Changing a nanobody against a Nocardia beta-sandwich protein

The target is an LtfC/p132/Gp6 beta-sandwich domain-containing protein from Nocardia.

Target sequence: MTIGHQPLVDALVLVTGQDFIHEIVMPPGETVPAGTTCALVIYDRAGDIAAEWPATVTSNAIGWDVDAAVADTINIPATYRIYVHYSDGADFCWYRGHVVRD

Starting nanobody: QVQLVESGGGLVQAGGSLRLSCAASGFTSDRYAMAWFRRAPGKEREFVAYIGGITGYTEYTDSVKGRFTISRDHAKNTVSLQMNSLRPEDTAVYYCAKINDGNRRDSDYWGQGTRVTVSA

Structure prediction before any mutation:
């Protein structure tokens, strides 16, 4: 039994030499409110922030297109969180997990 | 209407300091990732410094680490770049940008730039 809004737990896969390209698409009939911001935050072994990758936010999707040269700088072990900040001040962590290097 | 206006550039001797400022209007800049870029004569625009909108995380290109500091002033809706120990190779037009993606290479929103000239 859990209390509170729990983020989805999934691995974030980075492939050496490959761009990180990912999109979260809203379910049919749902939109991302105007003024919403989103970032993928990567934490190193010590729990310090190693990177923050802002997302491109549209009315129906949240996406990343991060060059391989940037993504290759992430050292394992690492964890990540995806934070969504609404314009009304509400902040949520939608996803979290381990970063896996392939 | 989104606008970014840079100021604080000038002529300075090597080893000197300057503080650049970027005034934002048409949006609340502290909610967004913001960055400074520069373009030296005959070169492509290059990344200098980044400040995150979500966590306040900062990042710098290697050549300026330890010398430059990016910061925000939420009350004034501005982003600043403190530049210390300036070198002739720091000579460039400096641009403030609102960052919309994780590459930090491009933006749809740029200022006109402020010129920094560092003399030997």
């Amino acid at each position: 039994m859990t209390i509170g809004h729990q983020p989805l737990v999934d691995a974030l896969v980075l492939v050496t030499g490959q761009d990180f390209i990912h999109e979260i698409v809203m379910p049919p009939g749902e939109t991302v409110p105007a003024g919403t911001t989103c970032a993928l935050v990567i934490y190193d072994r010590a729990g310090d922030i190693a990177a923050e990758w802002p997302a491109t936010v549209t009315s129906n999707a949240i996406g990343w297109d991060v060059d391989a040269a940037v993504a290759d700088t992430i050292n394992i072990p690492a964890t990540y969180r995806i934070y969504v900040h609404y314009s009304d001040g509400a902040d949520f962590c939608w996803y979290r997990g381990h970063v896996v290097r392939d | 209407q989104v606008q970014l206006v840079e100021s604080g550039g000038g002529l300075v001797q090597a080893g000197g300091s300057l503080r650049l400022s970027c005034a934002a209007s048409g949006f609340t800049s502290d909610r967004y990732a913001m960055a400074w870029f520069r373009r030296a004569p005959g070169k492509e625009r290059e990344f200098v410094a980044y400040i995150g909108g979500i966590t306040g995380y900062t990042e710098y290109t290697d050549s300026v680490k330890g010398r430059f500091t990016i910061s925000r002033d939420h009350a004034k809706n501005t982003v600043s770049l403190q530049m210390n120990s300036l070198r002739p190779e720091d000579t460039a037009v400096y641009y403030c940008a609102k960052i919309n993606d994780g590459n930090r290479r491009d933006s749809d929103y740029w200022g006109q730039g402020t010129r920094v000239t560092v003399s030997a």

Every structure and binding effect here is a computer prediction, not a measurement.

The first design changes the binder's Tyr50 to His and Asp101 to Asn, and its predicted grip stays about the same. In CDR2, Tyr50 hydrogen-bonds to the backbone of target Glu52 and rests on target Pro54, while His only grazes Glu52. Position 101, in CDR3, makes light contact either way. Gains elsewhere, including a salt bridge from binder Arg31 to target Asp91, may offset the losses. The starting nanobody remains the reference, the best design so far, on which each new one is built.

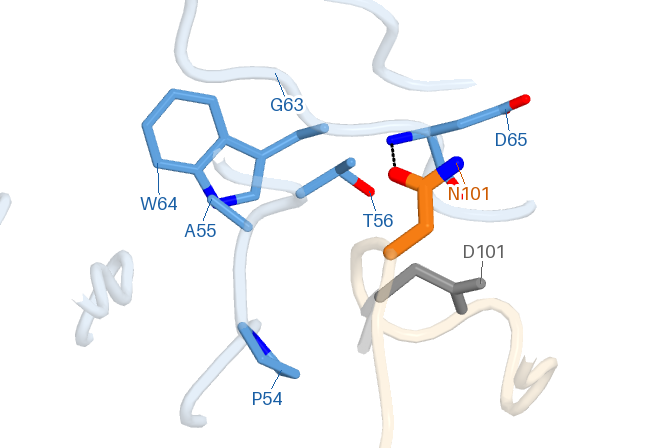
Asp101 to Asn, with the old side chain gray, the new one orange, and target residues including Pro54 and Thr56 blue. The close-ups each come from a single predicted structure, whose polar contacts are dashed; the discussion ignores those that don't recur across predictions.

With Gly53 to Asn in CDR2, affinity is estimated to be close to the reference's. Asn keeps the backbone hydrogen bond to target Glu52 and adds a bond to target Thr37, but binder Asn103 loses one to the backbone of target Asp67. The change is not kept.

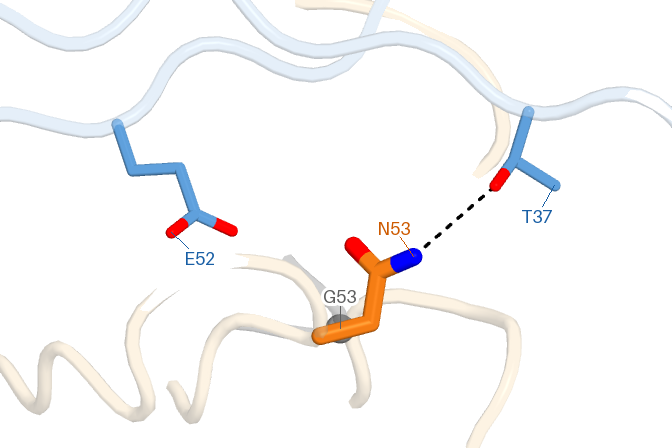
Gly53 to Asn, with target Thr37 and Glu52.

Binding-wise, the design with Arg31 to Leu, Ile54 to Asn, Asn100 to Ser and Asn103 to Arg is predicted to be badly impaired. It cannot be placed reliably on the target, so only the old contacts offer clues. Leu cannot reproduce Arg31's hydrogen bonds to the target backbone at Gly35, His85 and Tyr86, and polar Asn may suit Ile54's spot against target Ala39 and Tyr83 poorly.

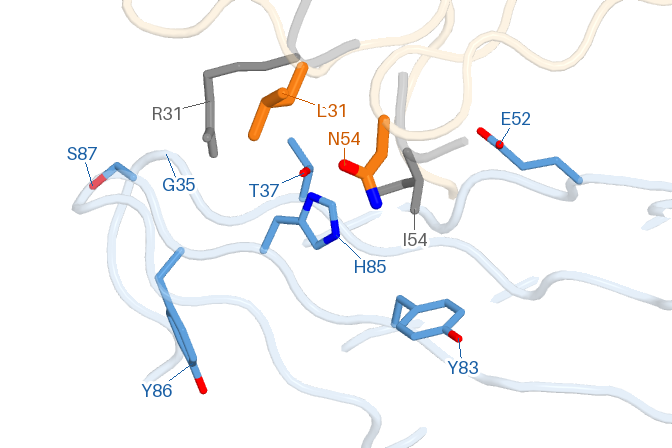
Ile54 to Asn and Arg31 to Leu, laid onto the earlier pose near target Glu52, Tyr83 and His85.

Next comes Arg31 to Leu with Tyr32 to Arg, Ile99 to Leu and Asn100 to Arg, and modelled binding is far weaker than the reference's. No convincing complex emerges. Disturbing both Arg31's bonds and Tyr32's contact with target Thr37 could unseat CDR1, though the CDR3 changes may share the blame.

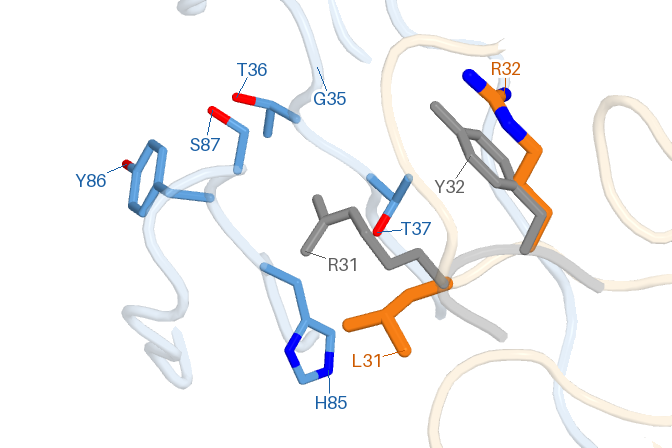
Arg31 to Leu and Tyr32 to Arg, near target Gly35, Thr37 and His85.

So, Tyr32 to Arg plus Asn103 to Asp versus the reference: the variant is predicted to bind more weakly, and its placement is uncertain. Asn103 hydrogen-bonds with target Asp65 and Asp67, so a negative charge there plausibly meets repulsion. Losing the Tyr32 ring may also matter.

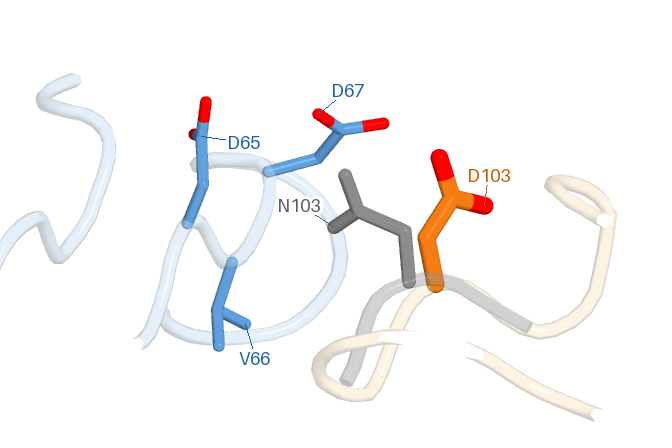
Asn103 to Asp, with target Asp65, Val66 and Asp67.

The design with Arg31 to Trp and Tyr57 to Arg honestly looks like a step backward in the predictions. Its binding geometry is unresolved, but the original Tyr57 lies along target Ile49 through Glu52, and flexible, charged Arg may cover that stretch less well than a flat ring.

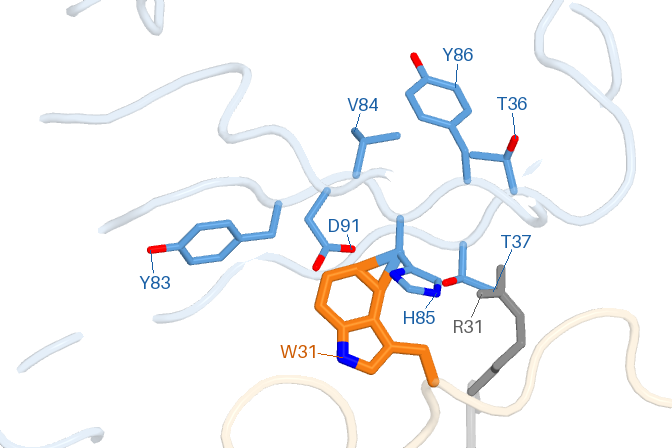
Arg31 to Trp, near target Thr37, His85 and Asp91.

Changing only Arg31 to Tyr leaves the predicted grip about as it was. The ring lies against target Thr37 and His85, replacing Arg's hydrogen bonds with packing, while binder Ile54 and Asn103 shed some contacts. Arg31's bonds therefore seem replaceable, which cautions against blaming the earlier losses on them alone. The reference stays.

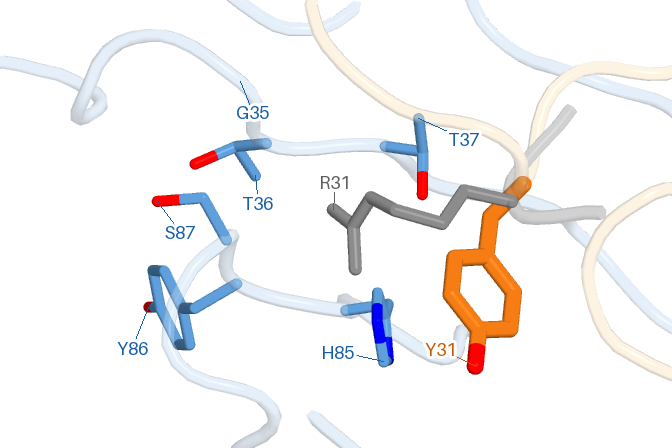
Arg31 to Tyr, near target Thr37, His85 and Tyr86.

For Ala33 to Ile with Gly102 to Met, estimated affinity is far lower than the reference's. Both original residues are tiny and meet target Pro54, Ala33 by packing and Gly102 through a backbone-to-backbone hydrogen bond. Larger side chains probably crowd this close approach, though there is no dependable structure to confirm it.

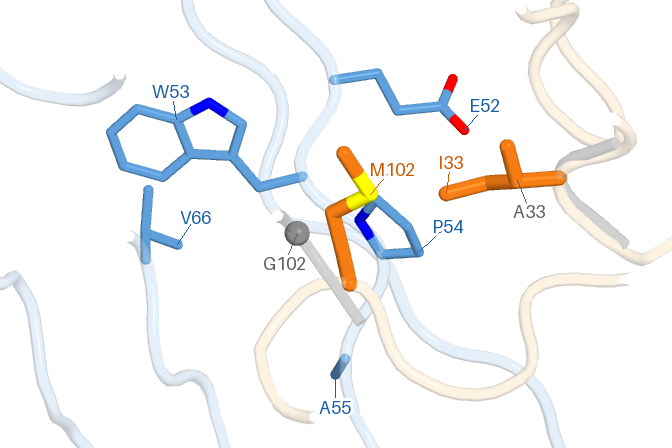
Gly102 to Met and Ala33 to Ile, laid onto the earlier pose near target Trp53, Pro54 and Ala55.

Binding-wise, Asp30 to Ser with Asn100 to Thr is a predicted improvement. The contacts do not explain it: position 30 has no lasting contact before or after, and Thr100 only brushes the target where Asn100 made a backbone hydrogen bond to target Thr56. Both changes go into the new reference.

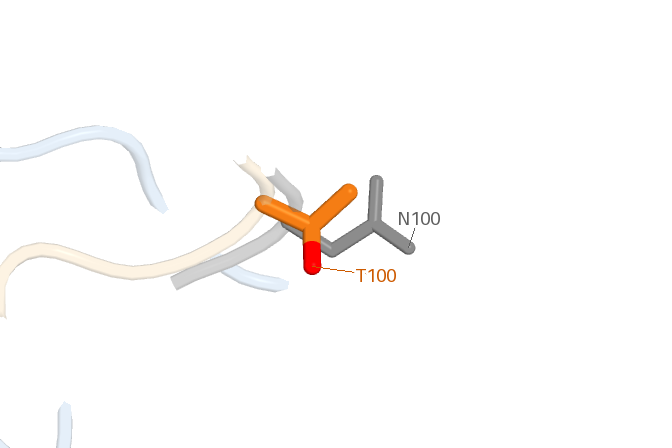
Asn100 to Thr, with no target residue close enough to draw.

Gly53 to Tyr is assessed next, and its computed binding is far weaker than the new reference's, with no trustworthy placement. Gly53's backbone bonds to target Glu52. Asn was tolerated here, but a bulky ring may be harder to fit in these surroundings.

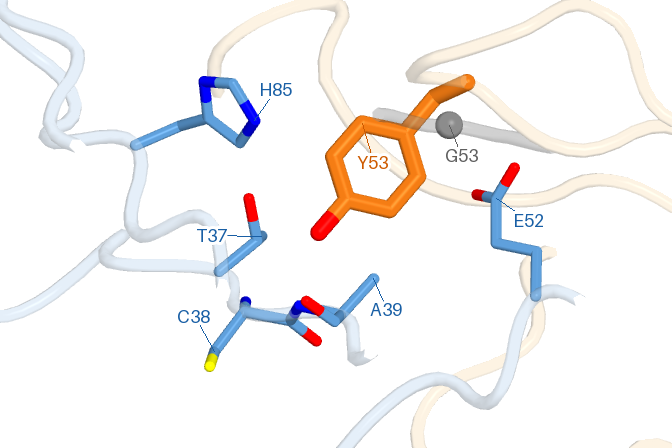
Gly53 to Tyr, near target Thr37, Ala39, Glu52 and His85.

Now Asn103 to Val versus the reference: the variant is expected to bind far more weakly, and it finds no clear seat on the target. Val's side chain cannot donate the hydrogen bonds that Asn offers target Asp65 and Asp67, a likely reason for the drop.

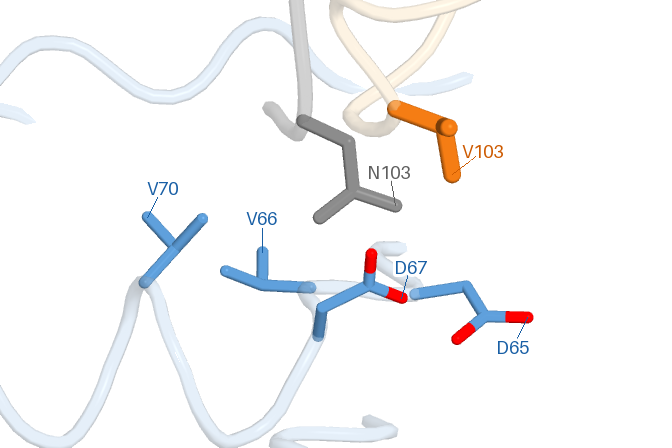
Asn103 to Val, near target Asp65, Asp67 and Val70.

Ala33 to Ser together with Gly53 to Ser looks, as modelled, like a big step backward. The bound arrangement is unclear. Hydroxyls added so close to target Pro54 and Glu52 may be buried without partners in this design, but the two effects cannot be separated.

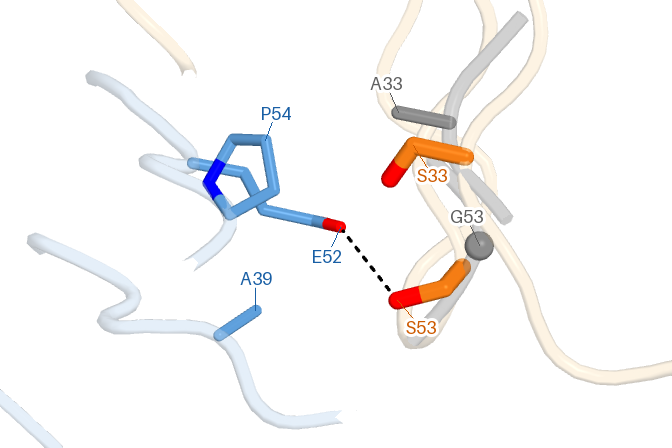
Gly53 to Ser and Ala33 to Ser, with target Ala39, Glu52 and Pro54.

The binder next takes Gly53 to Lys and Ile54 to Lys, and its predicted grip loosens sharply, leaving no credible complex. Positive charges might seem attractive beside target Glu52, but the binder's backbone and Thr55 already bond to that residue. Lys54 would also put a charge where Ile covers target Ala39 and Tyr83, which is probably costly.

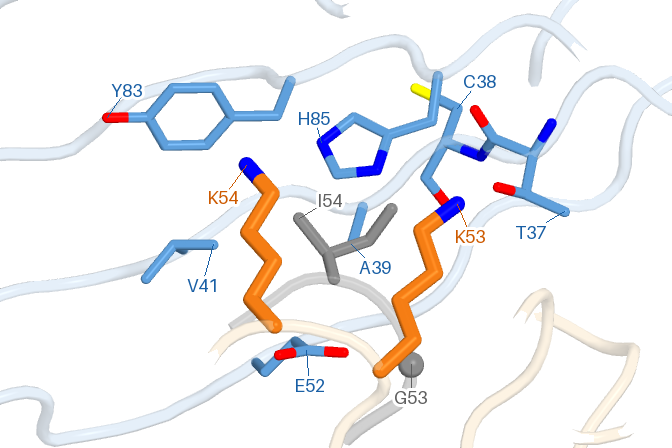
Ile54 to Lys and Gly53 to Lys, laid onto the earlier pose near target Ala39, Glu52 and Tyr83.

With Asp101 to Ser, affinity is estimated to be higher than the reference's. Ser itself hardly reaches the target, but its neighbor Gly102 trades a backbone hydrogen bond with target Pro54 for bonds with target Thr56 and Asp65. Binder Tyr50 gains packing against Pro54, while binder Asn103 loses a bond to target Asp67. A smaller, neutral residue may let CDR3 settle better beside this acidic patch. Ser101 joins the reference.

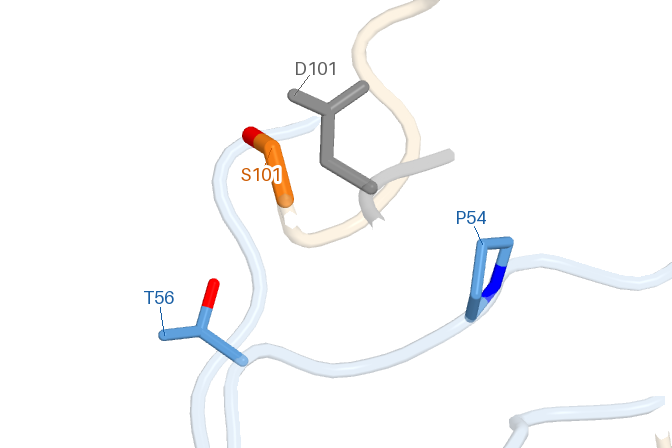
Asp101 to Ser, with target Pro54 and Thr56.

Binding-wise, combining Ala33 to Ser, Gly53 to Asp, Arg104 to Tyr and Asp106 to Ser is predicted to be very damaging. Ser33 only skims target Pro54, Tyr104 scarcely reaches target Glu52, and Ser106 stays out of steady contact. Asp53 keeps the backbone bond to Glu52 but brings a like charge near it, a plausible penalty. Binder Arg31 also exchanges its bonds to the target backbone for other contacts with target His85.

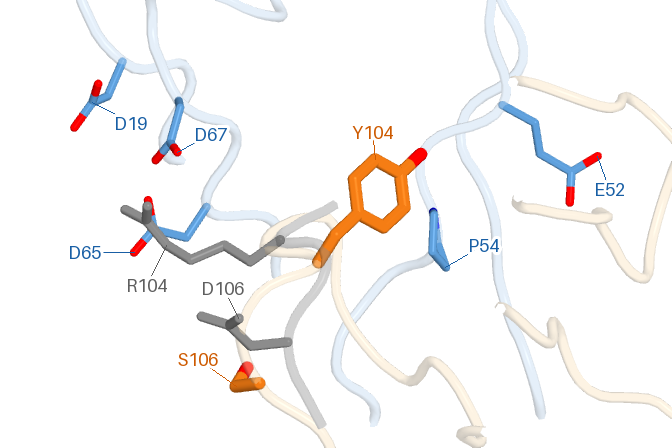
Arg104 to Tyr and Asp106 to Ser, with target residues including Glu52, Pro54 and Asp67.

Gly53 to Tyr is assessed again, now alongside Ser101, and modelled binding is far weaker than the reference's. It still has no reliable placement, so the CDR3 adjustment apparently does not help accommodate the ring.

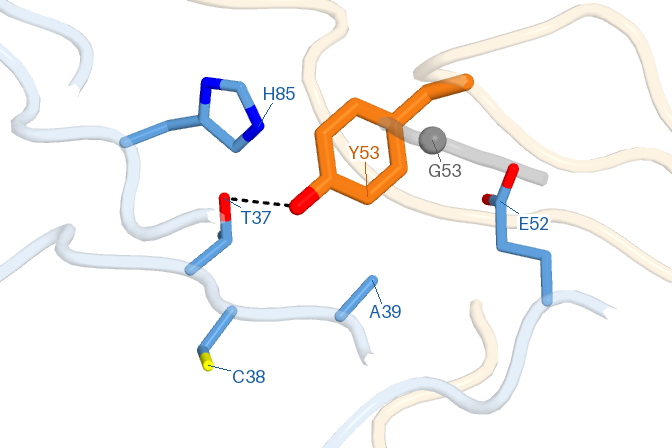
Gly53 to Tyr, with target Thr37, Cys38, Ala39, Glu52 and His85.

So, Ser29 to Phe, Ala33 to Ser, Gly53 to Tyr and Arg104 to Tyr versus the reference: the variant is predicted to bind more tightly. Tyr53 keeps the backbone bond to target Glu52, hydrogen-bonds to target Thr37 and lies against target Ala39 and His85. Tyr104 covers target Trp53 and Pro54, where Arg had no steady contact. Ser33 touches only lightly, Phe29 makes no lasting contact, and binder Arg31 shifts to a salt bridge with target Asp91. Tyr53 fails alone, and Ser33 and Tyr104 both appear in a failed design, so the changes seem to depend on one another. All four are kept.

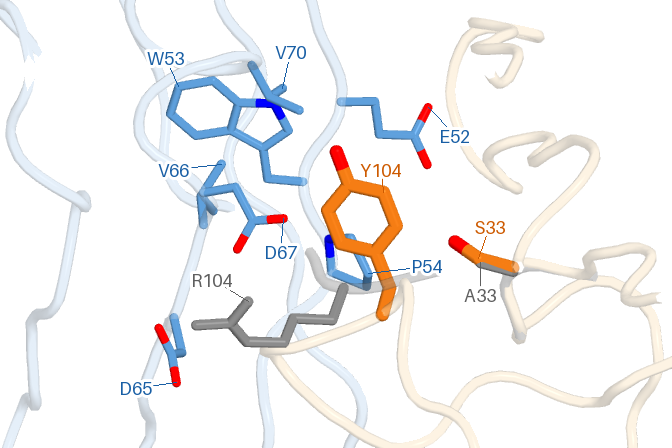
Arg104 to Tyr and Ala33 to Ser, near target Glu52, Trp53 and Pro54.

That design is the best overall, carrying Phe29, Ser30, Ser33, Tyr53, Thr100, Ser101 and Tyr104. It is predicted to bind far better than the start, with moderate confidence in the modelled interface.

Final sequence: QVQLVESGGGLVQAGGSLRLSCAASGFTFSRYSMAWFRRAPGKEREFVAYIGYITGYTEYTDSVKGRFTISRDHAKNTVSLQMNSLRPEDTAVYYCAKITSGNYRDSDYWGQGTRVTVSA

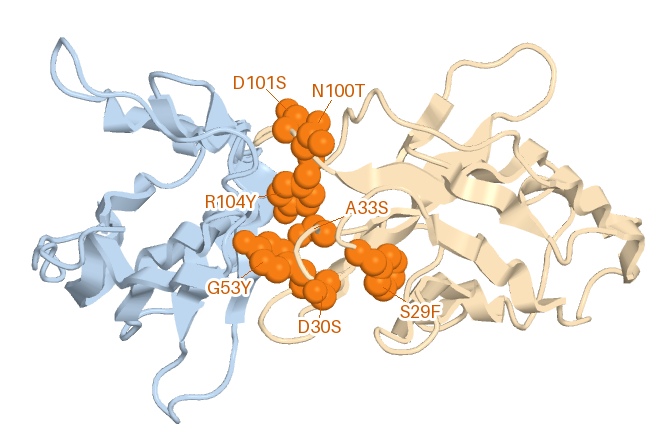
The final complex, with the target pale blue, the binder pale orange and side chains that differ from the start as orange spheres.

The predictions favor a binder whose CDR2 surrounds target Glu52 with hydrogen bonds, from the backbone at 53 to 55 and the hydroxyls of Thr55 and Tyr50. Around these, the best design keeps hydrophobic Ile54 against target Val41 and Tyr83, and aromatic Tyr57 along target Ile49 to Glu52. In CDR1, Tyr32 covers target Thr37, and position 31 reaches target His85 with Arg or, in the starting background, Tyr. In CDR3, they favor small, neutral Ser101, Gly102 for close backbone bonding, and polar, uncharged Asn103 beside target Asp65. Tyrosines at 53 and 104 pay off only in the combination that includes Ser33 and Phe29.

The predictions disfavor designs with a charge at 53, a polar or charged residue at 54, Arg at 32 or 57, Val or Asp at 103, or bulk at 33 and 102. Most of those warnings come from grouped changes, and position 53 shows that a side chain disfavored alone can be favored in the right company.